The target was a flavodoxin-like domain-containing protein from Alteromonadaceae. The site was a cluster of surface loops and the helices beside them, and the binder was an antibody Fv.

Target sequence: MSKVGIFVGSVYGNAQHVAEQVQELLNGKQVVSEIYDDPSVDDFKRSDGYIFISSTTGQGDIPPNLEFFVSDLKDMFPLMDQKPFAVIGLGDSSYCDSYCGAGEQLHELLLELQGKPVADMLKIDACETLEPEKEALAYIEPIADEFA

Starting Fv: VH: EVKLHQSGAELVNPGASVKISCKAPGYKSSFLEIEWVKQRPGHGLEWIGEINFWIRKANYNEKFKDKATFTADTSSNTAYMQLSSLTSDDSAVYYCAKDAFDYWGQGTTVTVSS VL: DIELTQSPSSMYASLGERVTITCKASQDRNYYFNWFQQKPGKSPKTLIYHTDKLFDGVPSRFSGSGSGQDYSLIISSLEFEDMGIYYCLQYYKGSATFGGGTKLELK

The predicted pose of the binder on its target:
Amino acid sequence: MSKVGIFVGSVYGNAQHVAEQVQELLNGKQVVSEIYDDPSVDDFKRSDGYIFISSTTGQGDIPPNLEFFVSDLKDMFPLMDQKPFAVIGLGDSSYCDSYCGAGEQLHELLLELQGKPVADMLKIDACETLEPEKEALAYIEPIADEFA
Amino acid sequence: EVKLHQSGAELVNPGASVKISCKAPGYKSSFLEIEWVKQRPGHGLEWIGEINFWIRKANYNEKFKDKATFTADTSSNTAYMQLSSLTSDDSAVYYCAKDAFDYWGQGTTVTVSS
Amino acid sequence: DIELTQSPSSMYASLGERVTITCKASQDRNYYFNWFQQKPGKSPKTLIYHTDKLFDGVPSRFSGSGSGQDYSLIISSLEFEDMGIYYCLQYYKGSATFGGGTKLELK
């Protein structure tokens, strides 16, 4: 039975909230998942699929709870061997055009690690979306089987 | 540009409650994360807590959890803080702020009569 | 809970002087420090966010640095308009803490 790692970058709890709703959906489809809000490289290596859900801070920066983890991934460079991944970025376009910059950095890193993107990165804009979890669930539901 | 507008000054009796509003016109509802801050005359800034409109969650500084209650009206982009059981120590200027304190309201002065 | 010790509580400085204000966090797992300036009767204004990033419209003489438990705000060459009270702030896992403030006065 494969296990999906749901890796969360969150400052104000928005990405954590979305992750909890995504996990509930996956449970309903009997896809085993674990949420990591303080991940290690070992957590990454143990996963058979990957969903990254991250808010963006500053000018497109990765949230601080993921900073050491991302640095460790870049240093250790654990290859994903075409394991499936998806990325959901949360942001607010009223700040700038790079409002999902953390998600973009994570997506690029996973490509460099030779992961298999199962869909285009989802960008959820606080200026356009009232219910971020609803948009995330609509995105994950049709690709959930890619993680089974 | 975000502009935060707070309700006006309050003069209240000890033991009463007061409700302060913080409105961010021009934004869609449910996208605001609002911080609340206290400043007594001649004192520094104290964080009271925050409310997240998007997920309707509030976090409180332990010192204020029995003093302050946050609510929000997403249809009007308005956050509220209610202060209960007022004493003279509650006399202060109260600020709201948005986006990790990048934008601040003008402040609301609360004076608890003796 | 994280405590911030801001130093000094007040200071005098001359125009053109380099000024350093520090904050020490009680734990070495600190993520963000923001720095604010407050003028009498006014709301605070953001100077520095995310430890060392200059907020839009803030003069380049302001800078921030730090890691671990020790953080600093630096004014490279003091100007008259820089008088006021300065605060640091740290945010961690849904909780924020302000430093005690530093009143900066002209010598």

Every structure and binding change here was computed from predicted interfaces, and none was measured. Binder residues are marked heavy or light and numbered sequentially along each chain, without an antibody numbering scheme.

In the starting model, heavy E33, heavy A100 and light Y91 surrounded target Y12, while heavy N52 hydrogen-bonded to its backbone and to target N14. Heavy W54 lay against target A126, L130 and P132, heavy D99 met target Y95, and the light chain reached target D61, P64 and E67. This was the first reference, meaning the best design so far, on which the next mutations were made.

Judged against the reference, R to Y at light position 29 was predicted to confer essentially no change in binding. Neither side chain made a stable target contact from this CDR-L1 position, so trading a charge for a ring apparently had little to act on. Arginine stayed.

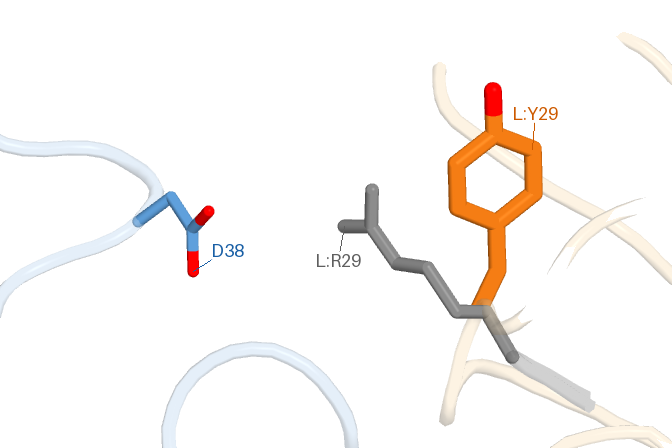
Light R to Y at position 29 is shown with target D38, with the old side chain gray, the new one orange and the target residue blue. Here and below, any dashes link polar atoms that lie close in one sampled model; the discussion ignores those that don't recur across predictions.

Per the model, binding after I to L at heavy position 55 and Y to G at light position 31 moved downward. Heavy I55 in CDR-H2 had rested on target H17, and light Y31 in CDR-L1 had grazed target P64 and N65. The mutant could not be placed reliably on the target, so contacts could not explain the drop. Neither mutation was kept.

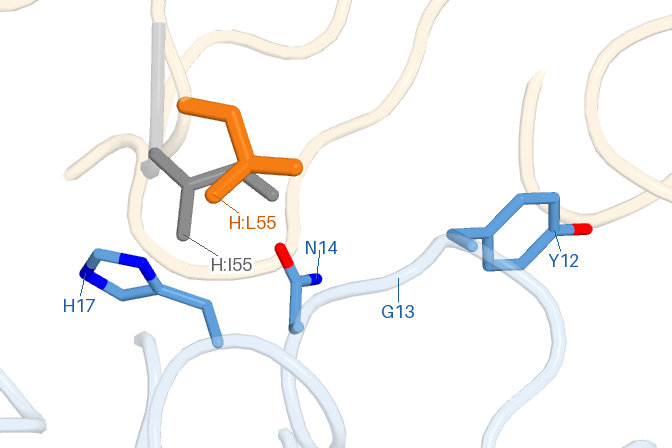
Heavy I to L at position 55 is shown with target Y12, G13, N14 and H17.

Following I to L at heavy position 55 and D to E at heavy position 99, the Fv was predicted to bind more strongly. Leucine kept the contact with target H17. In CDR-H3, aspartate had hydrogen-bonded to target Y95, whereas the longer glutamate lay against target Y12. The pose shifted: heavy S29 gained a hydrogen bond to target D92 and heavy S30 a backbone-to-backbone one with target A126, while heavy W54 gave up some contacts. Closer engagement of CDR-H1 may explain the gain, though neither mutation was tested alone. This became the reference.

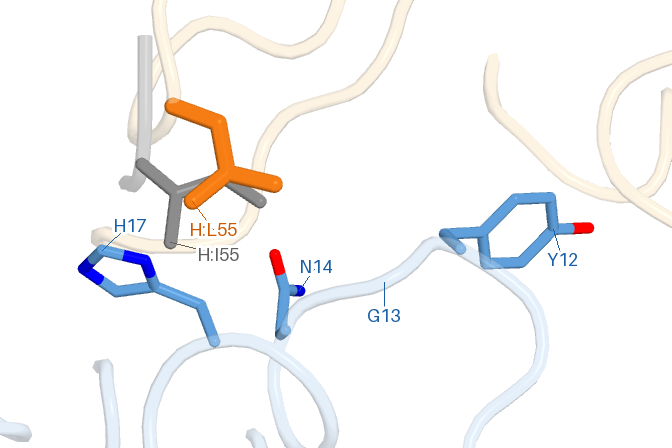
Heavy I to L at position 55 appears beside target Y12, G13, N14 and H17.

Against that reference, Y to G at light position 31 with Y to W at light position 32 conferred greatly diminished predicted binding. Light Y31 had been touching target V11, P64 and N65, and glycine held none of them. Light Y32 had contacted target V11 and hydrogen-bonded to target Y12, while tryptophan, bulkier and without a hydroxyl, sat on target T57 and P64 instead. The backbone bond to target A126 also went, and the pair was discarded.

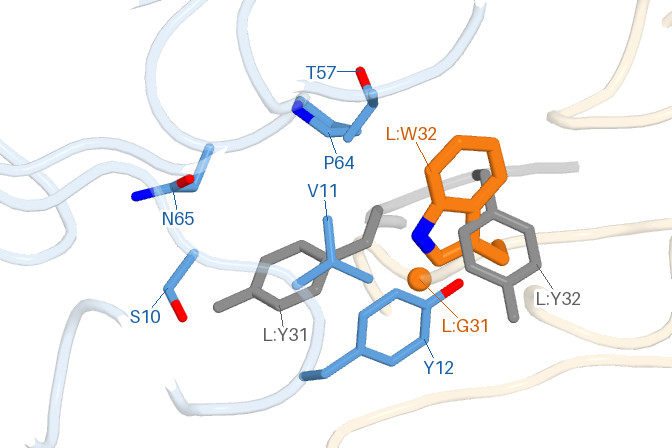
Light Y to G at position 31 and Y to W at position 32 are shown with target V11, Y12, T57, P64 and N65.

Modelled binding after L to V at heavy position 55 and K to I at heavy position 98 moved sharply downward. In the reference, heavy L55 touched target H17 and heavy K98 hydrogen-bonded to target Y95. Valine has less reach and an isoleucine side chain cannot hydrogen-bond, but with no trustworthy pose these explanations remained guesses. The reference stood.

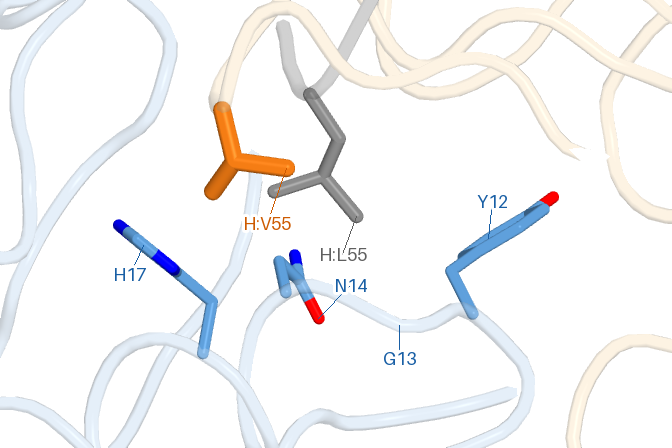
Heavy L to V at position 55 is shown with target Y12, G13, N14 and H17.

Following F to A at heavy position 53, the Fv was expected to bind more strongly. Neither residue made lasting contact with the target from this CDR-H2 position, so removing the ring probably acted indirectly, by letting nearby loops settle differently. Heavy V2 and P25 in the framework now met target Y95, and heavy K28 reached target L130, although a few contacts went, including the bond from heavy K98 to target Y95. Alanine was carried forward.

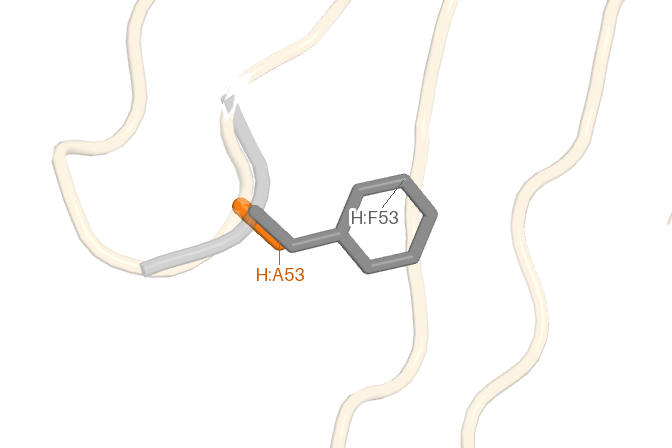
Heavy F to A at position 53 is shown, with no target residue near enough to draw.

Compared with the updated reference, L to I at heavy position 32 was predicted to confer much weaker binding. Leucine had no stable target contact, and isoleucine gained one with target A126. However, heavy S29 lost its bond to target D92, and heavy P25 and K28 left target Y95 and L130. Branching next to the backbone may have distorted CDR-H1, so one new contact came at the cost of several. Leucine stayed.

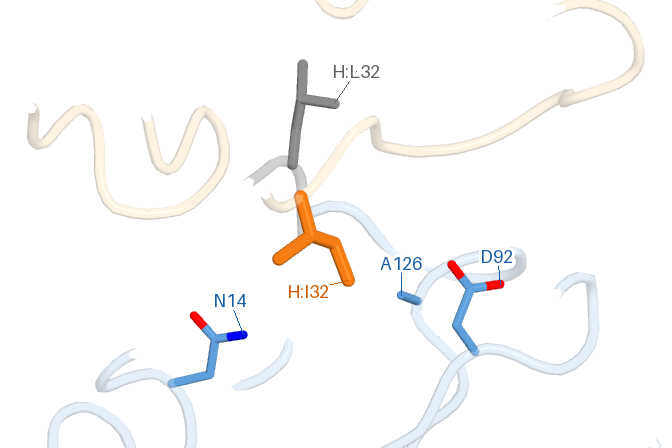
Heavy L to I at position 32 is shown with target N14, D92 and A126.

In the model, binding after E to L at heavy position 35 and Y to D at heavy position 103 fell steeply. Heavy E35 had hydrogen-bonded to target Y12, and heavy Y103 in CDR-H3 had lain against target Y95 and bonded to its backbone. Neither replacement held a contact. Loosening the grip on both target tyrosines plausibly caused the fall, and both mutations were dropped.

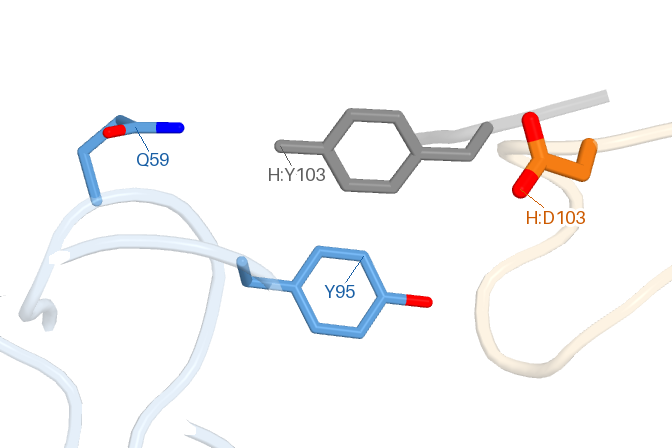
Heavy Y to D at position 103 is shown with target Q59 and Y95.

With S to A at heavy position 30 and Y to I at light position 31, the Fv was computed to bind more strongly. Alanine gave up serine's hydrogen bond to the target T129 backbone but kept the backbone bond to target A126, and it nestled among target A126, L130 and P132, a nonpolar patch suited to a methyl group. Light I31, like the tyrosine, only brushed target P64. Nearby, though, light R29 gained a salt bridge to target D38 and contact with target F68, and light N30 also bonded to target D38. Either mutation could have been responsible, and both entered the reference.

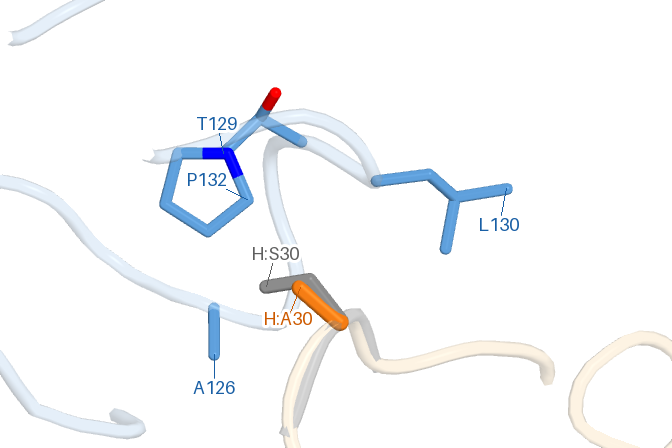
Heavy S to A at position 30 is shown with target A126, T129, L130 and P132.

Judged against this reference, E to Q at heavy position 33 with A to I at heavy position 100 conferred diminished predicted binding. Glutamine still touched target Y12 but lost glutamate's hydrogen bond to target N14. Isoleucine kept the bond from its own backbone to target Y12 and added packing against target V11 and Y12. That apparently did not offset the losses, which included both light-chain links to target D38. The pair was not kept.

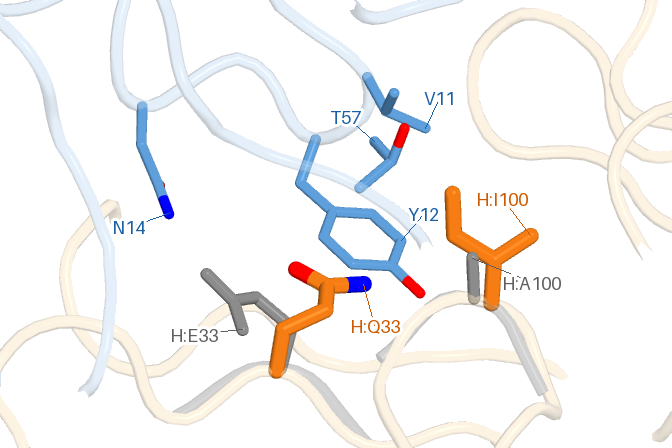
Heavy E to Q at position 33 and A to I at position 100 are shown with target V11, Y12, N14 and T57.

Per the model, binding after A to R at heavy position 100 and Y to W at light position 49 moved far downward. Light Y49, a framework residue, had hydrogen-bonded to target D61 and the target Q59 backbone. Tryptophan lay on the same loop with neither bond. Arginine added contact with target V11 and Y12, but heavy E35 and Y103 lost their bonds to the target tyrosines, perhaps through crowding. The reference was unchanged.

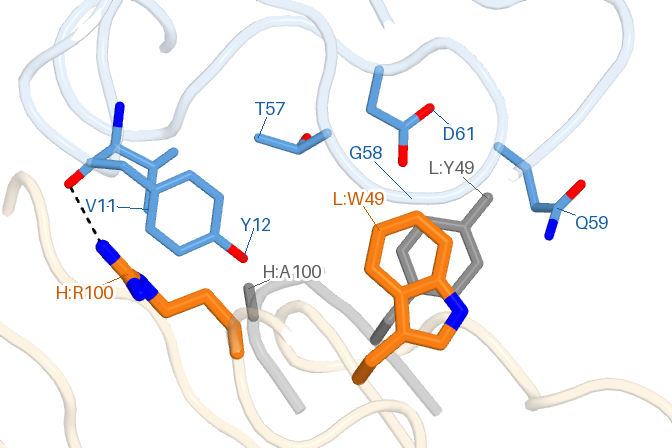
Heavy A to R at position 100 and light Y to W at position 49 are shown with target V11, Y12, T57, G58, Q59 and D61.

Following A to T at heavy position 58 and A to I at heavy position 100, the Fv was predicted to bind about as strongly as before. Heavy position 58 stayed out of contact, isoleucine again met target V11 and Y12, and light H50 lost its bond to target E67. The extra bulk seemed tolerated without being useful, and neither mutation was adopted.

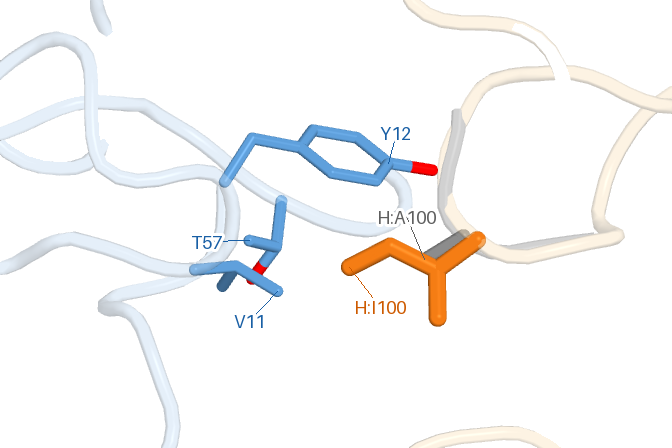
Heavy A to I at position 100 is shown with target V11, Y12 and T57.

Relative to the reference, E to Q at heavy position 33 with N to S at light position 30 was predicted to weaken binding. Glutamine again lacked the bond to target N14, suggesting that a carboxylate was the better acceptor there. The shorter serine lost asparagine's contacts with target D38 and N65, and the neighbouring salt bridge from light R29 disappeared too. Both mutations were set aside.

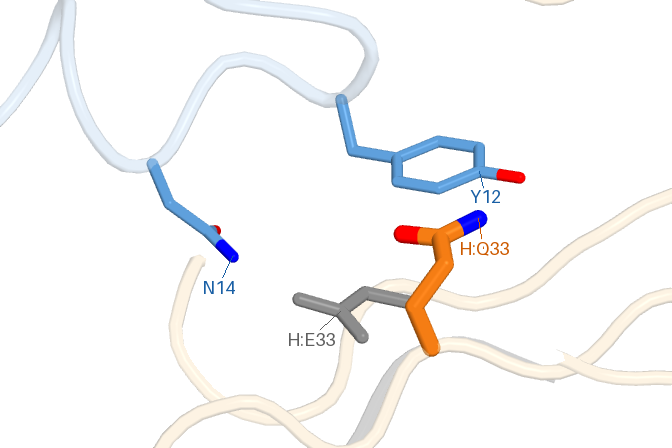
Heavy E to Q at position 33 is shown with target Y12 and N14.

Computed binding after E to D at heavy position 99 and Y to W at light position 32 moved downward. Heavy E99 by now rested on target Y95, whereas the shorter aspartate only skimmed target Y12 and G58. Tryptophan kept tyrosine's contacts with target T57 and P64 and added target V11, but light Y91 came off target Y12, possibly displaced by the larger ring. The two effects could not be separated, and the reference held.

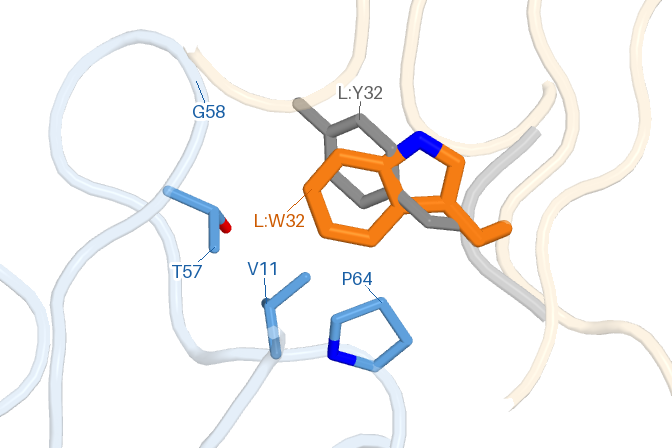
Light Y to W at position 32 is shown with target V11, T57, G58 and P64.

After A to I at heavy position 100 and R to I at light position 29, the Fv was expected to bind about as well as before. Heavy I100 touched target V11, Y12 and T57. CDR-L1 lost its polar links to target D38, while light I31 settled against target P64, E67 and F68. New packing may have balanced the lost bonds. Neither mutation was retained.

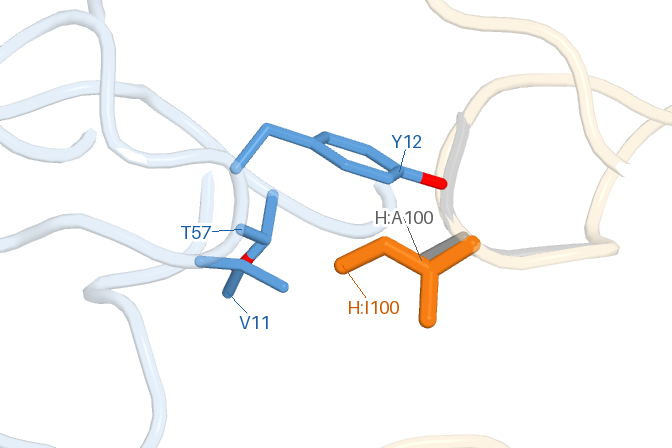
Heavy A to I at position 100 appears beside target V11, Y12 and T57.

Judged against the reference, K to E at heavy position 98 with F to L at heavy position 101 conferred far weaker modelled binding. Glutamate kept lysine's contact with target Y95 and even added a hydrogen bond, while leucine lost phenylalanine's faint contact with target Y12. Elsewhere, heavy E35, heavy Y103 and light Y49 each lost a hydrogen bond, suggesting that the charge reversal or the missing ring had unsettled CDR-H3 and its surroundings. The pair was rejected.

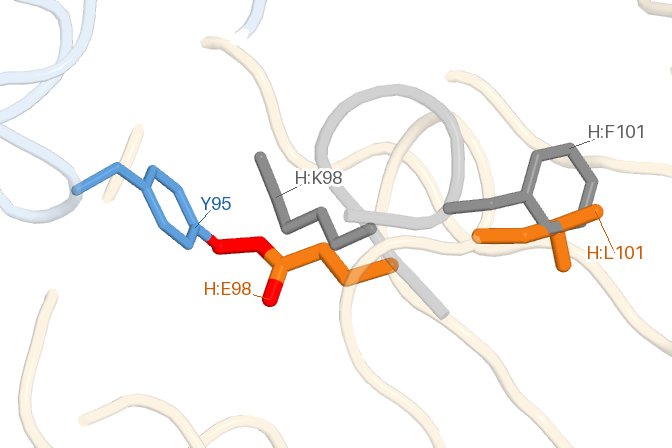
Heavy K to E at position 98 and F to L at position 101 are shown with target Y95.

Per the model, binding after F to G at heavy position 31 and Y to F at light position 49 dropped sharply. Heavy F31 had filled a space lined by target N14, L90, A126 and P132. Glycine hardly reached the target, and the adjacent CDR-H1 bonds to target D92 and A126 vanished. Light F49 still lay on target G58 and Q59 but, lacking the hydroxyl, made neither of tyrosine's hydrogen bonds. Either loss could have mattered, and neither mutation was kept.

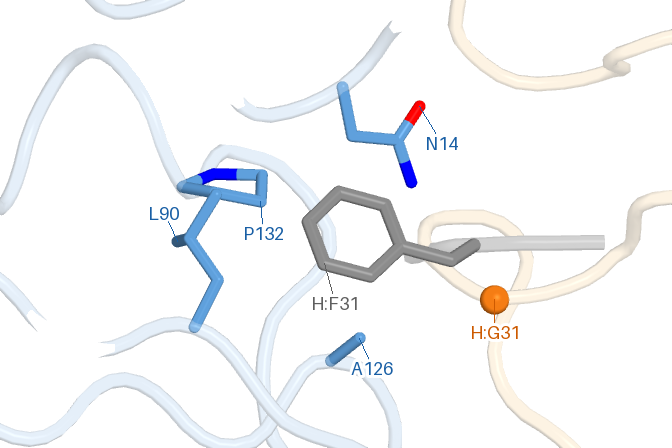
Heavy F to G at position 31 is shown with target N14, L90, A126 and P132.

The best design overall carried heavy S to A at position 30, F to A at 53, I to L at 55 and D to E at 99, plus light Y to I at 31. It was predicted to bind far better than the start, with a confidently modelled interface.

Final Fv: VH: EVKLHQSGAELVNPGASVKISCKAPGYKSAFLEIEWVKQRPGHGLEWIGEINAWLRKANYNEKFKDKATFTADTSSNTAYMQLSSLTSDDSAVYYCAKEAFDYWGQGTTVTVSS VL: DIELTQSPSSMYASLGERVTITCKASQDRNIYFNWFQQKPGKSPKTLIYHTDKLFDGVPSRFSGSGSGQDYSLIISSLEFEDMGIYYCLQYYKGSATFGGGTKLELK

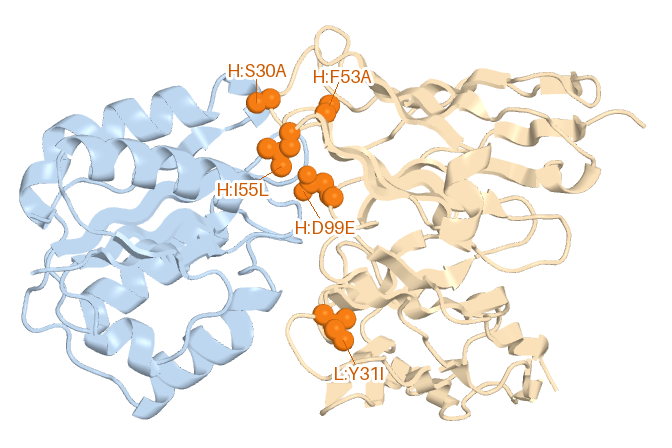
The whole final complex is shown with the target pale blue, the binder pale orange and the side chains that differ from the start as orange spheres.

Taken together, the predictions favored a binder that held both target tyrosines: Y12 through heavy E33, heavy E35, the heavy A100 backbone and light Y91, and Y95 through heavy K98, E99 and the aromatic Y103. Around target A126 and P132 they favored a small residue at heavy 30 with rings at heavy 31 and 54, supported by leucine at heavy 32 and 55 and alanine at heavy 53. The polar parts of the site were best served by hydrogen-bonding partners, namely heavy E33 for target N14 and light Y49 for target Q59 and D61. The links from light R29 and N30 to target D38 appeared more replaceable.

The clearest thing to avoid was isoleucine at heavy 32. With less certainty, because they came in pairs, the predictions also disfavored glutamine at heavy 33, tryptophan at light 32, and replacing heavy F31, E35, K98 or Y103 or light Y49. Extra bulk at heavy 100 added contacts but never came with better predicted binding.